The target is the molybdopterin synthase sulfur carrier subunit from Actinopolyspora: MEPERNVPTSRPEHAGGAATDSPERAPSGGVRVLVRYFAGARAAAGTAEENVEVTPAEADSGVTVSDVLRQVLAAHDARLGRVVAACSFLVDGVAVRDESTPVSDGSEVDVLPPFAGG

The starting binder is a nanobody, numbered sequentially along its chain: QVQLQESGGGVVGPGGSLRLACAFSGRDSSTYGMAWFRQTPGEERDFVAAINWDGSSTSYGDFVEGRFTITRDNAKNTVNLQMNFLKPEDTADYYCAAQRYRPGGIADLYWGQGTQVTVSS

The site spans the target's helix residues L69 and V84 to A86, strand residues including R36, F38, S88 to L90, D110 and L112, and loop residues including C87, R97, E99 and the tail from P113 to G118. All structures here, and every increase, decrease or neutral effect, are computational estimates rather than measurements. Each design is made from, and compared with, the best one so far, called the parent. Replacements are always in the binder.

## Design 1

The starting nanobody has no reliable placement, so its contacts are unknown. What do G33N in CDR1 and A98M and I106Y in CDR3 do?

Predicted affinity increases, and this becomes the parent. N33 rests against target F115, M98 grazes it, and Y106 packs against target F89 and E99. The larger side chains may supply missing contact surface, though their contributions cannot be separated.

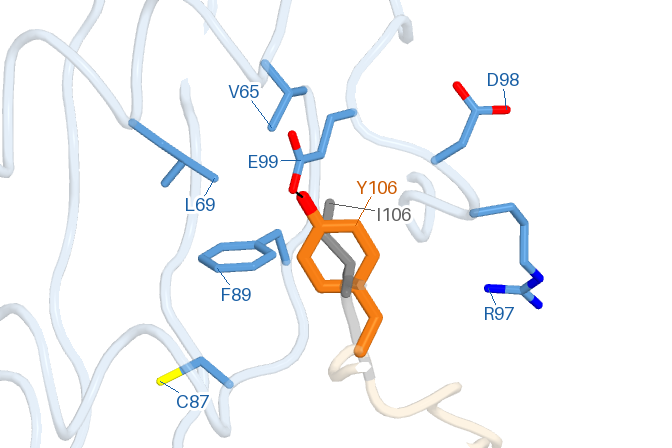
I106Y near target L69, F89 and E99, with the old side chain gray, the new one orange and target residues blue. In every panel, a dashed line is a polar contact in that particular model; the text goes by what most predictions agree on, which may be fewer bonds.

## Design 2

Binder G105, in CDR3, only brushes target A85. How does G105R fare?

It is predicted to strengthen binding and is kept. The binder shifts, yet R105 still only brushes A85. Contacts do not explain the gain, although replacing a flexible glycine might steady the loop.

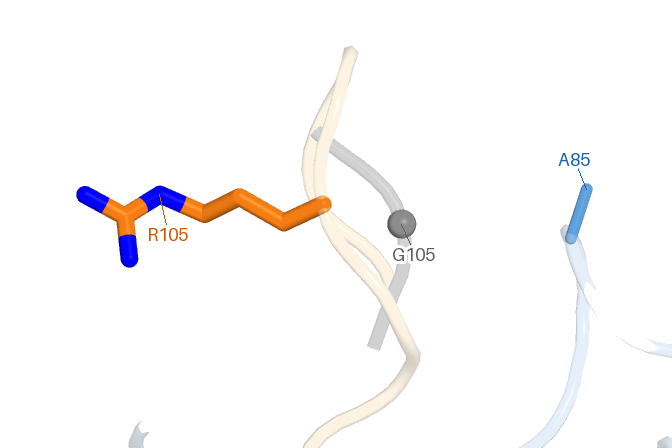
G105R beside target A85.

## Design 3

Binder S59, in CDR2, lightly touches target F115 and A116, while Y101, in CDR3, lies against target P114. What follows from S59I with Y101E?

Predicted affinity decreases, so the parent stays. The pose moves, I59 packs against A116, and E101 finds no lasting contact. Losing the aromatic ring's contact with proline may outweigh what isoleucine adds.

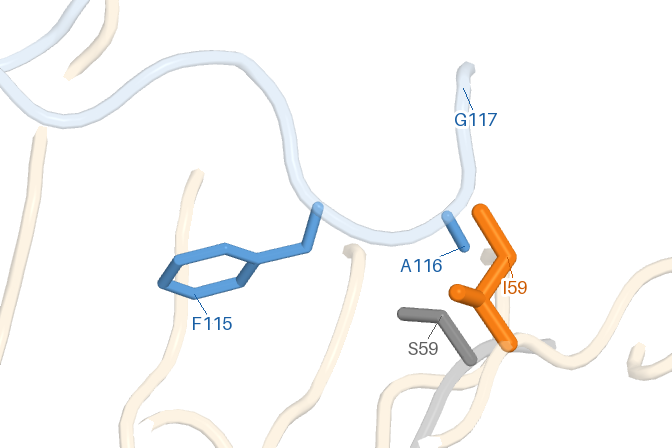
S59I near target F115, A116 and G117.

## Design 4

Binder I51, in CDR2, grazes target A116, as does S59. What if I51Q accompanies S59I?

Predicted affinity is about unchanged, and the parent stays. Q51 remains marginal, while I59 packs against A116. That small nonpolar contact apparently adds little in this setting.

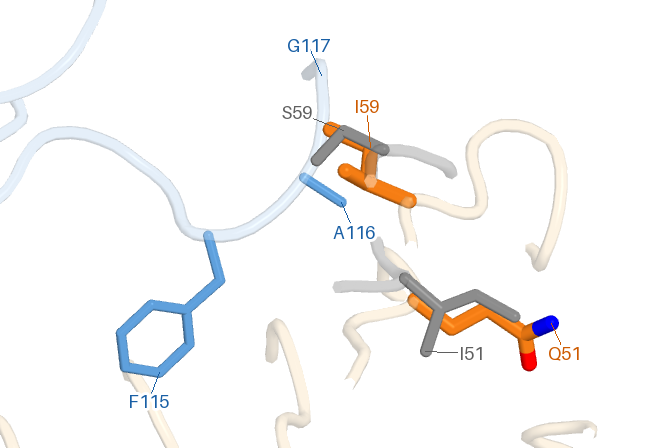
S59I and I51Q near target F115, A116 and G117.

## Design 5

Binder I51 skims target A116, and Y101 rests on target P114. How does I51Q pair with Y101E?

By the model, binding is about as likely as before, and neither replacement is kept. Q51 still skims A116, E101 has no steady partner, and binder A107 stops packing against target S88. These losses seem tolerable, so the tyrosine is probably not essential.

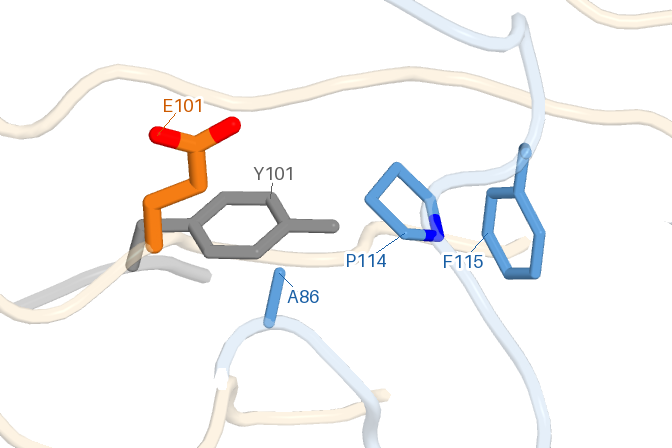
Y101E near target A86, P114 and F115.

## Design 6

Binder Y101 contacts target P114, and Y106 nestles among target L69, V84, A85, F89 and E99. What happens with Y101N and Y106I?

Predicted affinity decreases sharply, and the design is dropped. In a shifted pose, N101 merely brushes target A86. I106 touches target F89, D98 and E99 but misses L69, V84 and A85. Binder Q99 and L109 gain packing on target S88, and R102 hydrogen-bonds to the target R97 backbone, without compensating. Isoleucine probably fills the largely nonpolar pocket less well than tyrosine, though Y101N may also contribute.

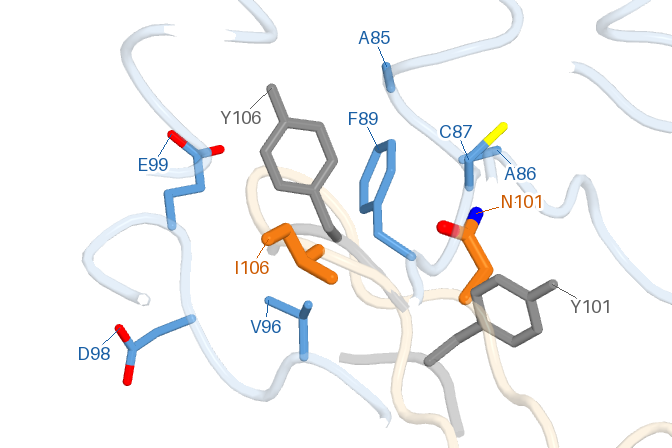
Y106I and Y101N near target A85, A86, F89, D98 and E99.

## Design 7

Binder W53, in CDR2, has no consistent target contact, while Y101 lies against target P114. What comes of W53K with Y101E?

The pair is predicted to strengthen binding, making this the new parent. The binder repositions: K53 grazes target G118, and E101 now packs against P114. Binder framework residue F37 gains packing on target F38 and L112, although binder E44 approaches the like-charged target E49. Since Y101E brings no gain in its earlier pairings, W53K or the combination probably favors this better-packed pose.

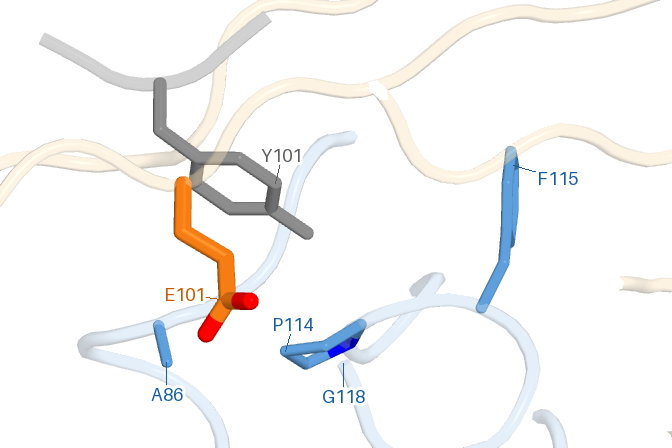
Y101E near target A86, P114, F115 and G118.

## Design 8

Binder L109, in CDR3, packs against target S88, L90, A95 and F115, and its backbone hydrogen-bonds to target R97. What is the effect of L109D?

The design is far less likely to bind, by the model, and is discarded. No dependable pose remains. Aspartate probably fails because it puts a short, charged side chain into mostly hydrophobic surroundings.

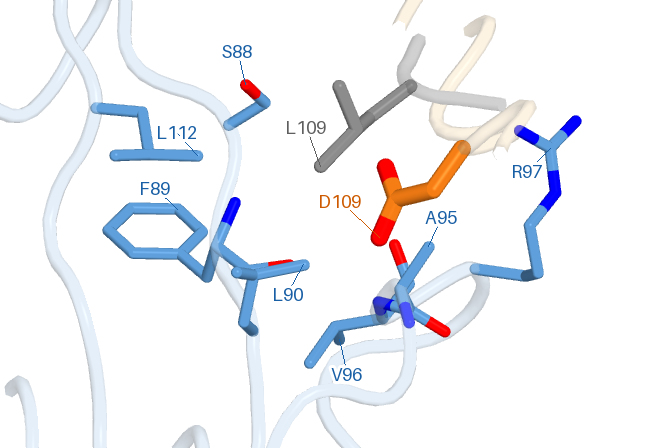
L109D laid onto the parent's pose, near target S88, L90, A95 and R97.

## Design 9

In CDR2, binder A50 sits against target F115 and A116, and S59 just reaches A116. How do A50L and S59L fare?

They are predicted to weaken binding greatly, so the parent stays. The model cannot place the binder with confidence. Position 59 tolerates the similarly sized isoleucine in design 4, which makes crowding at position 50 the likelier cause.

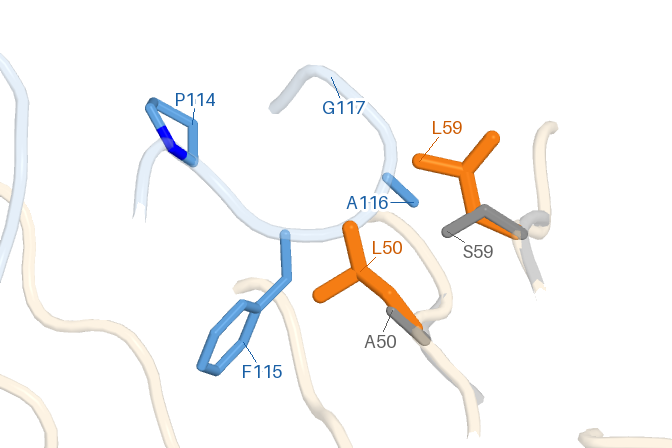
A50L and S59L laid onto the parent's pose, near target F115 and A116.

## Design 10

Binder I51 and S59 each make only glancing contact with target A116. What do I51Q and S59I do in a parent carrying K53 and E101?

Predicted affinity increases greatly, and both are carried forward. Q51 stays peripheral, while I59 packs against A116, a suitable match of nonpolar side chains. The same pair makes that contact in design 4 without benefit, so the contact alone cannot explain the gain. The effect seems to depend on the background established in design 7.

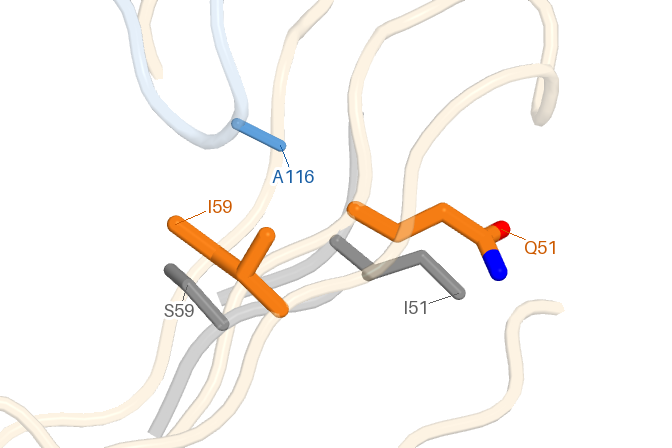
S59I and I51Q near target A116.

## Design 11

Binder N33 contacts target F115 and G118, R105 brushes target A85, and Y106 occupies the pocket by target L69 and F89. What results from N33L, R105G and Y106I?

A large decrease in predicted affinity rules the design out, and no reliable pose emerges. R105G reverses a favorable replacement, and Y106I echoes design 6. Both are plausible causes, and the role of N33L is unresolved.

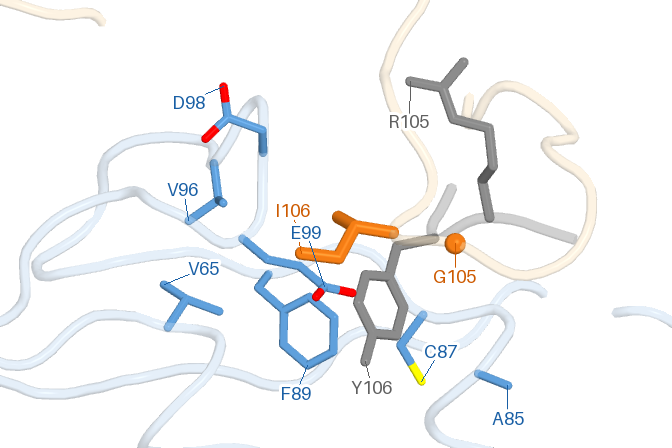
Y106I and R105G near target A85, F89 and E99.

## Design 12

Binder A107, in CDR3, packs against target S88 and forms a backbone-to-backbone hydrogen bond with target C87. What does A107L change?

It is predicted to weaken binding substantially and is not kept. L107 retains the hydrogen bond and packs against target A86, C87 and P114. However, binder F37 loses target F38 and L112, and binder E44 loses its packing on target R36. The extra bulk may lever the framework away.

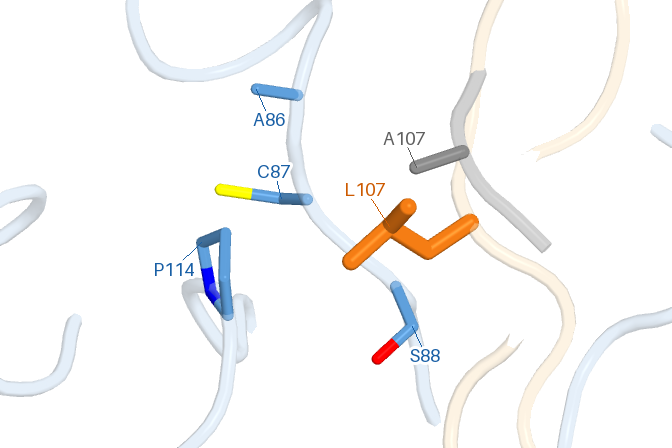
A107L near target A86, C87, S88 and P114.

## Design 13

Binder D108, in CDR3, forms a salt bridge with target R97. How does D108W compare?

By the model, binding becomes much less likely, and the parent stands. The binder has no convincing placement. Tryptophan cannot balance arginine's positive charge, and its bulk may also disturb the loop.

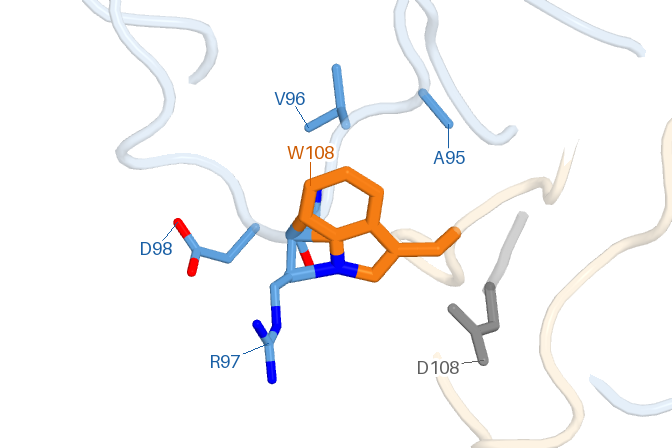
D108W near target A95, V96, R97 and D98.

## Design 14

In CDR3, binder A97 rests against target F115, and E101 against target P114. What follows from A97W and E101Q?

Predicted affinity decreases steeply, no trustworthy pose is found, and the pair is dropped. Glutamine is close to glutamate in size, so the likelier culprit is tryptophan taking up space that F115 needs.

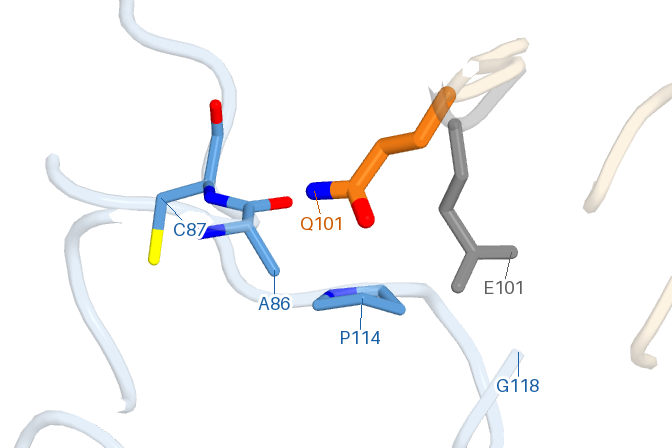
E101Q laid onto the parent's pose, near target A86, P114 and G118.

## Design 15

Binder S57, in CDR2, packs against target A116 and hydrogen-bonds to its backbone, while A107 sits by target C87 and S88. What do S57T and A107R do?

The design is much less likely to bind, by the model, and is set aside. T57 keeps the packing but loses the hydrogen bond. R107 hydrogen-bonds with target A86, C87 and S88 and touches target P114, and binder R105 gains a salt bridge with target E99.

Elsewhere, binder E44 stops packing on target R36, R45 loses its salt bridge with target D110, and N52 loses its hydrogen bond to target G118. As with leucine, bulk at position 107 seems to buy local contacts at the expense of distant ones, though S57T may share the blame.

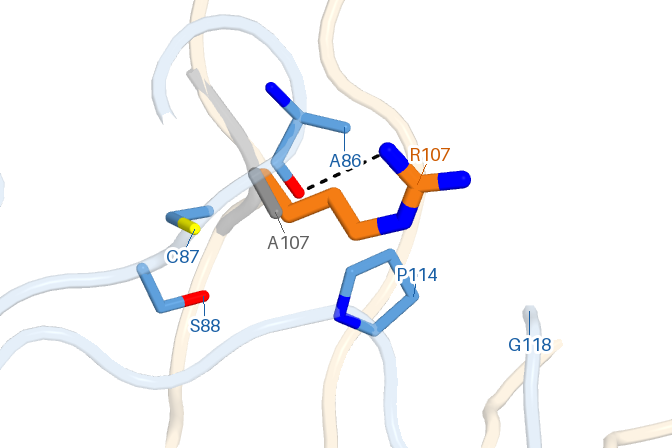
A107R near target A86, C87, S88 and P114.

## Design 16

Binder N52 and S57 pack against the target's tail, hydrogen-bonding to the backbones of G118 and A116 respectively, and E101 touches target P114. How do N52Q, S57Y and E101D fare?

Together they are predicted to weaken binding severely, and none is kept. The binder's placement becomes uncertain. Longer side chains at 52 and 57 probably spoil the hydrogen-bond geometry, though the shorter D101 could matter too.

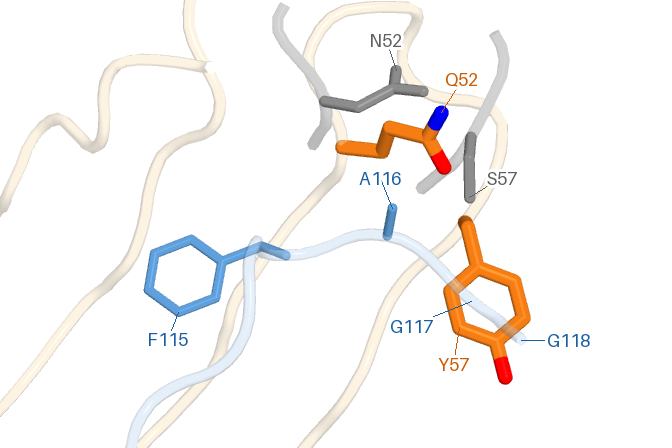
N52Q and S57Y near target F115, A116, G117 and G118.

## Design 17

Binder K53 skims target G118, and A97 lies against target F115. What happens with K53N and A97H?

Predicted affinity decreases markedly, with no settled pose, so the parent remains. Like tryptophan, histidine may crowd F115, but neither replacement at position 97 is tested alone.

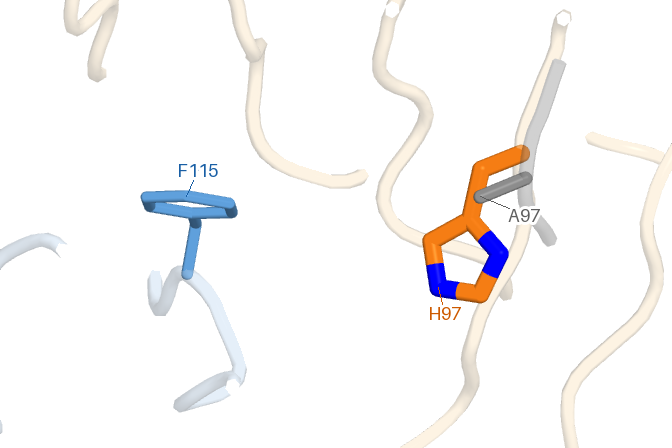
A97H beside target F115.

## Design 18

Binder R105 makes only slight contact with target A85. What is the effect of R105K?

Predicted affinity holds roughly steady, and the parent keeps its arginine. K105 touches A85 just as lightly. Either long, positively charged side chain appears to suit this peripheral position.

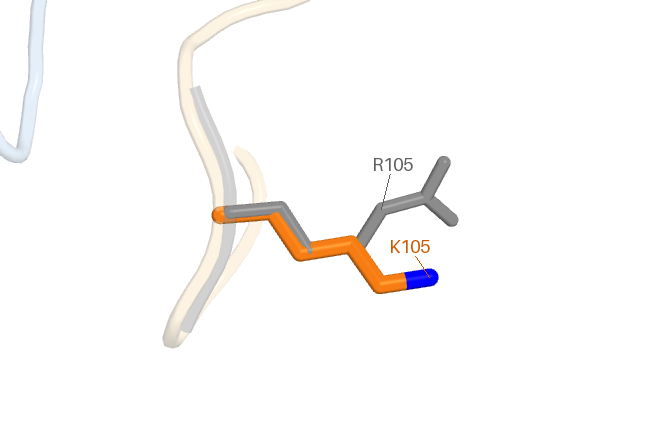
R105K, with no target residue close enough to be drawn.

## The resulting nanobody

Design 10 is the best overall, carrying G33N, I51Q, W53K, S59I, A98M, Y101E, G105R and I106Y. It has a confidently modelled interface and is predicted to bind far better than the start.

Its sequence is: QVQLQESGGGVVGPGGSLRLACAFSGRDSSTYNMAWFRQTPGEERDFVAAQNKDGSSTIYGDFVEGRFTITRDNAKNTVNLQMNFLKPEDTADYYCAMQRERPGRYADLYWGQGTQVTVSS

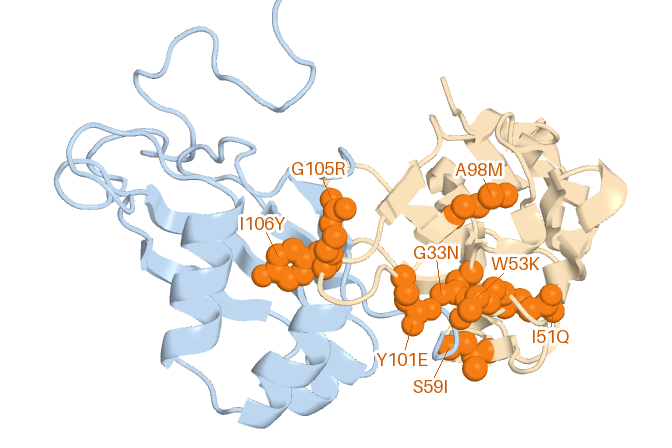
The whole final complex, with the target pale blue, the binder pale orange and side chains that differ from the start as orange spheres.

The predictions favor a binder that cradles the target's tail. Binder N33, A35, F37, A50 and A97 surround target F115, and small side chains appear best at 50 and 97. Short polar N52 and S57, along with Q99, hydrogen-bond to the tail's backbone, while nonpolar I59 rests on target A116 and E101 on target P114.

In CDR3, the predictions favor aromatic Y106 in the pocket by target L69, V84 and F89, small A107 against target C87 and S88, acidic D108 facing target R97, and hydrophobic L109 on target L90 and F115. Arginine or lysine serves at 105. The framework completes the interface: binder F37 packs against target F38 and L112, W111 against target L90, and E44 and R45 form salt bridges with target R36 and D110 respectively.

The predictions argue against bulk at 107 and probably at 50 and 97, against a charge at 109 or tryptophan in place of the acid at 108, and against enlarging 52 and 57 or returning to isoleucine at 106. Above all, they favor replacements that preserve the tail, CDR3 and framework contacts together.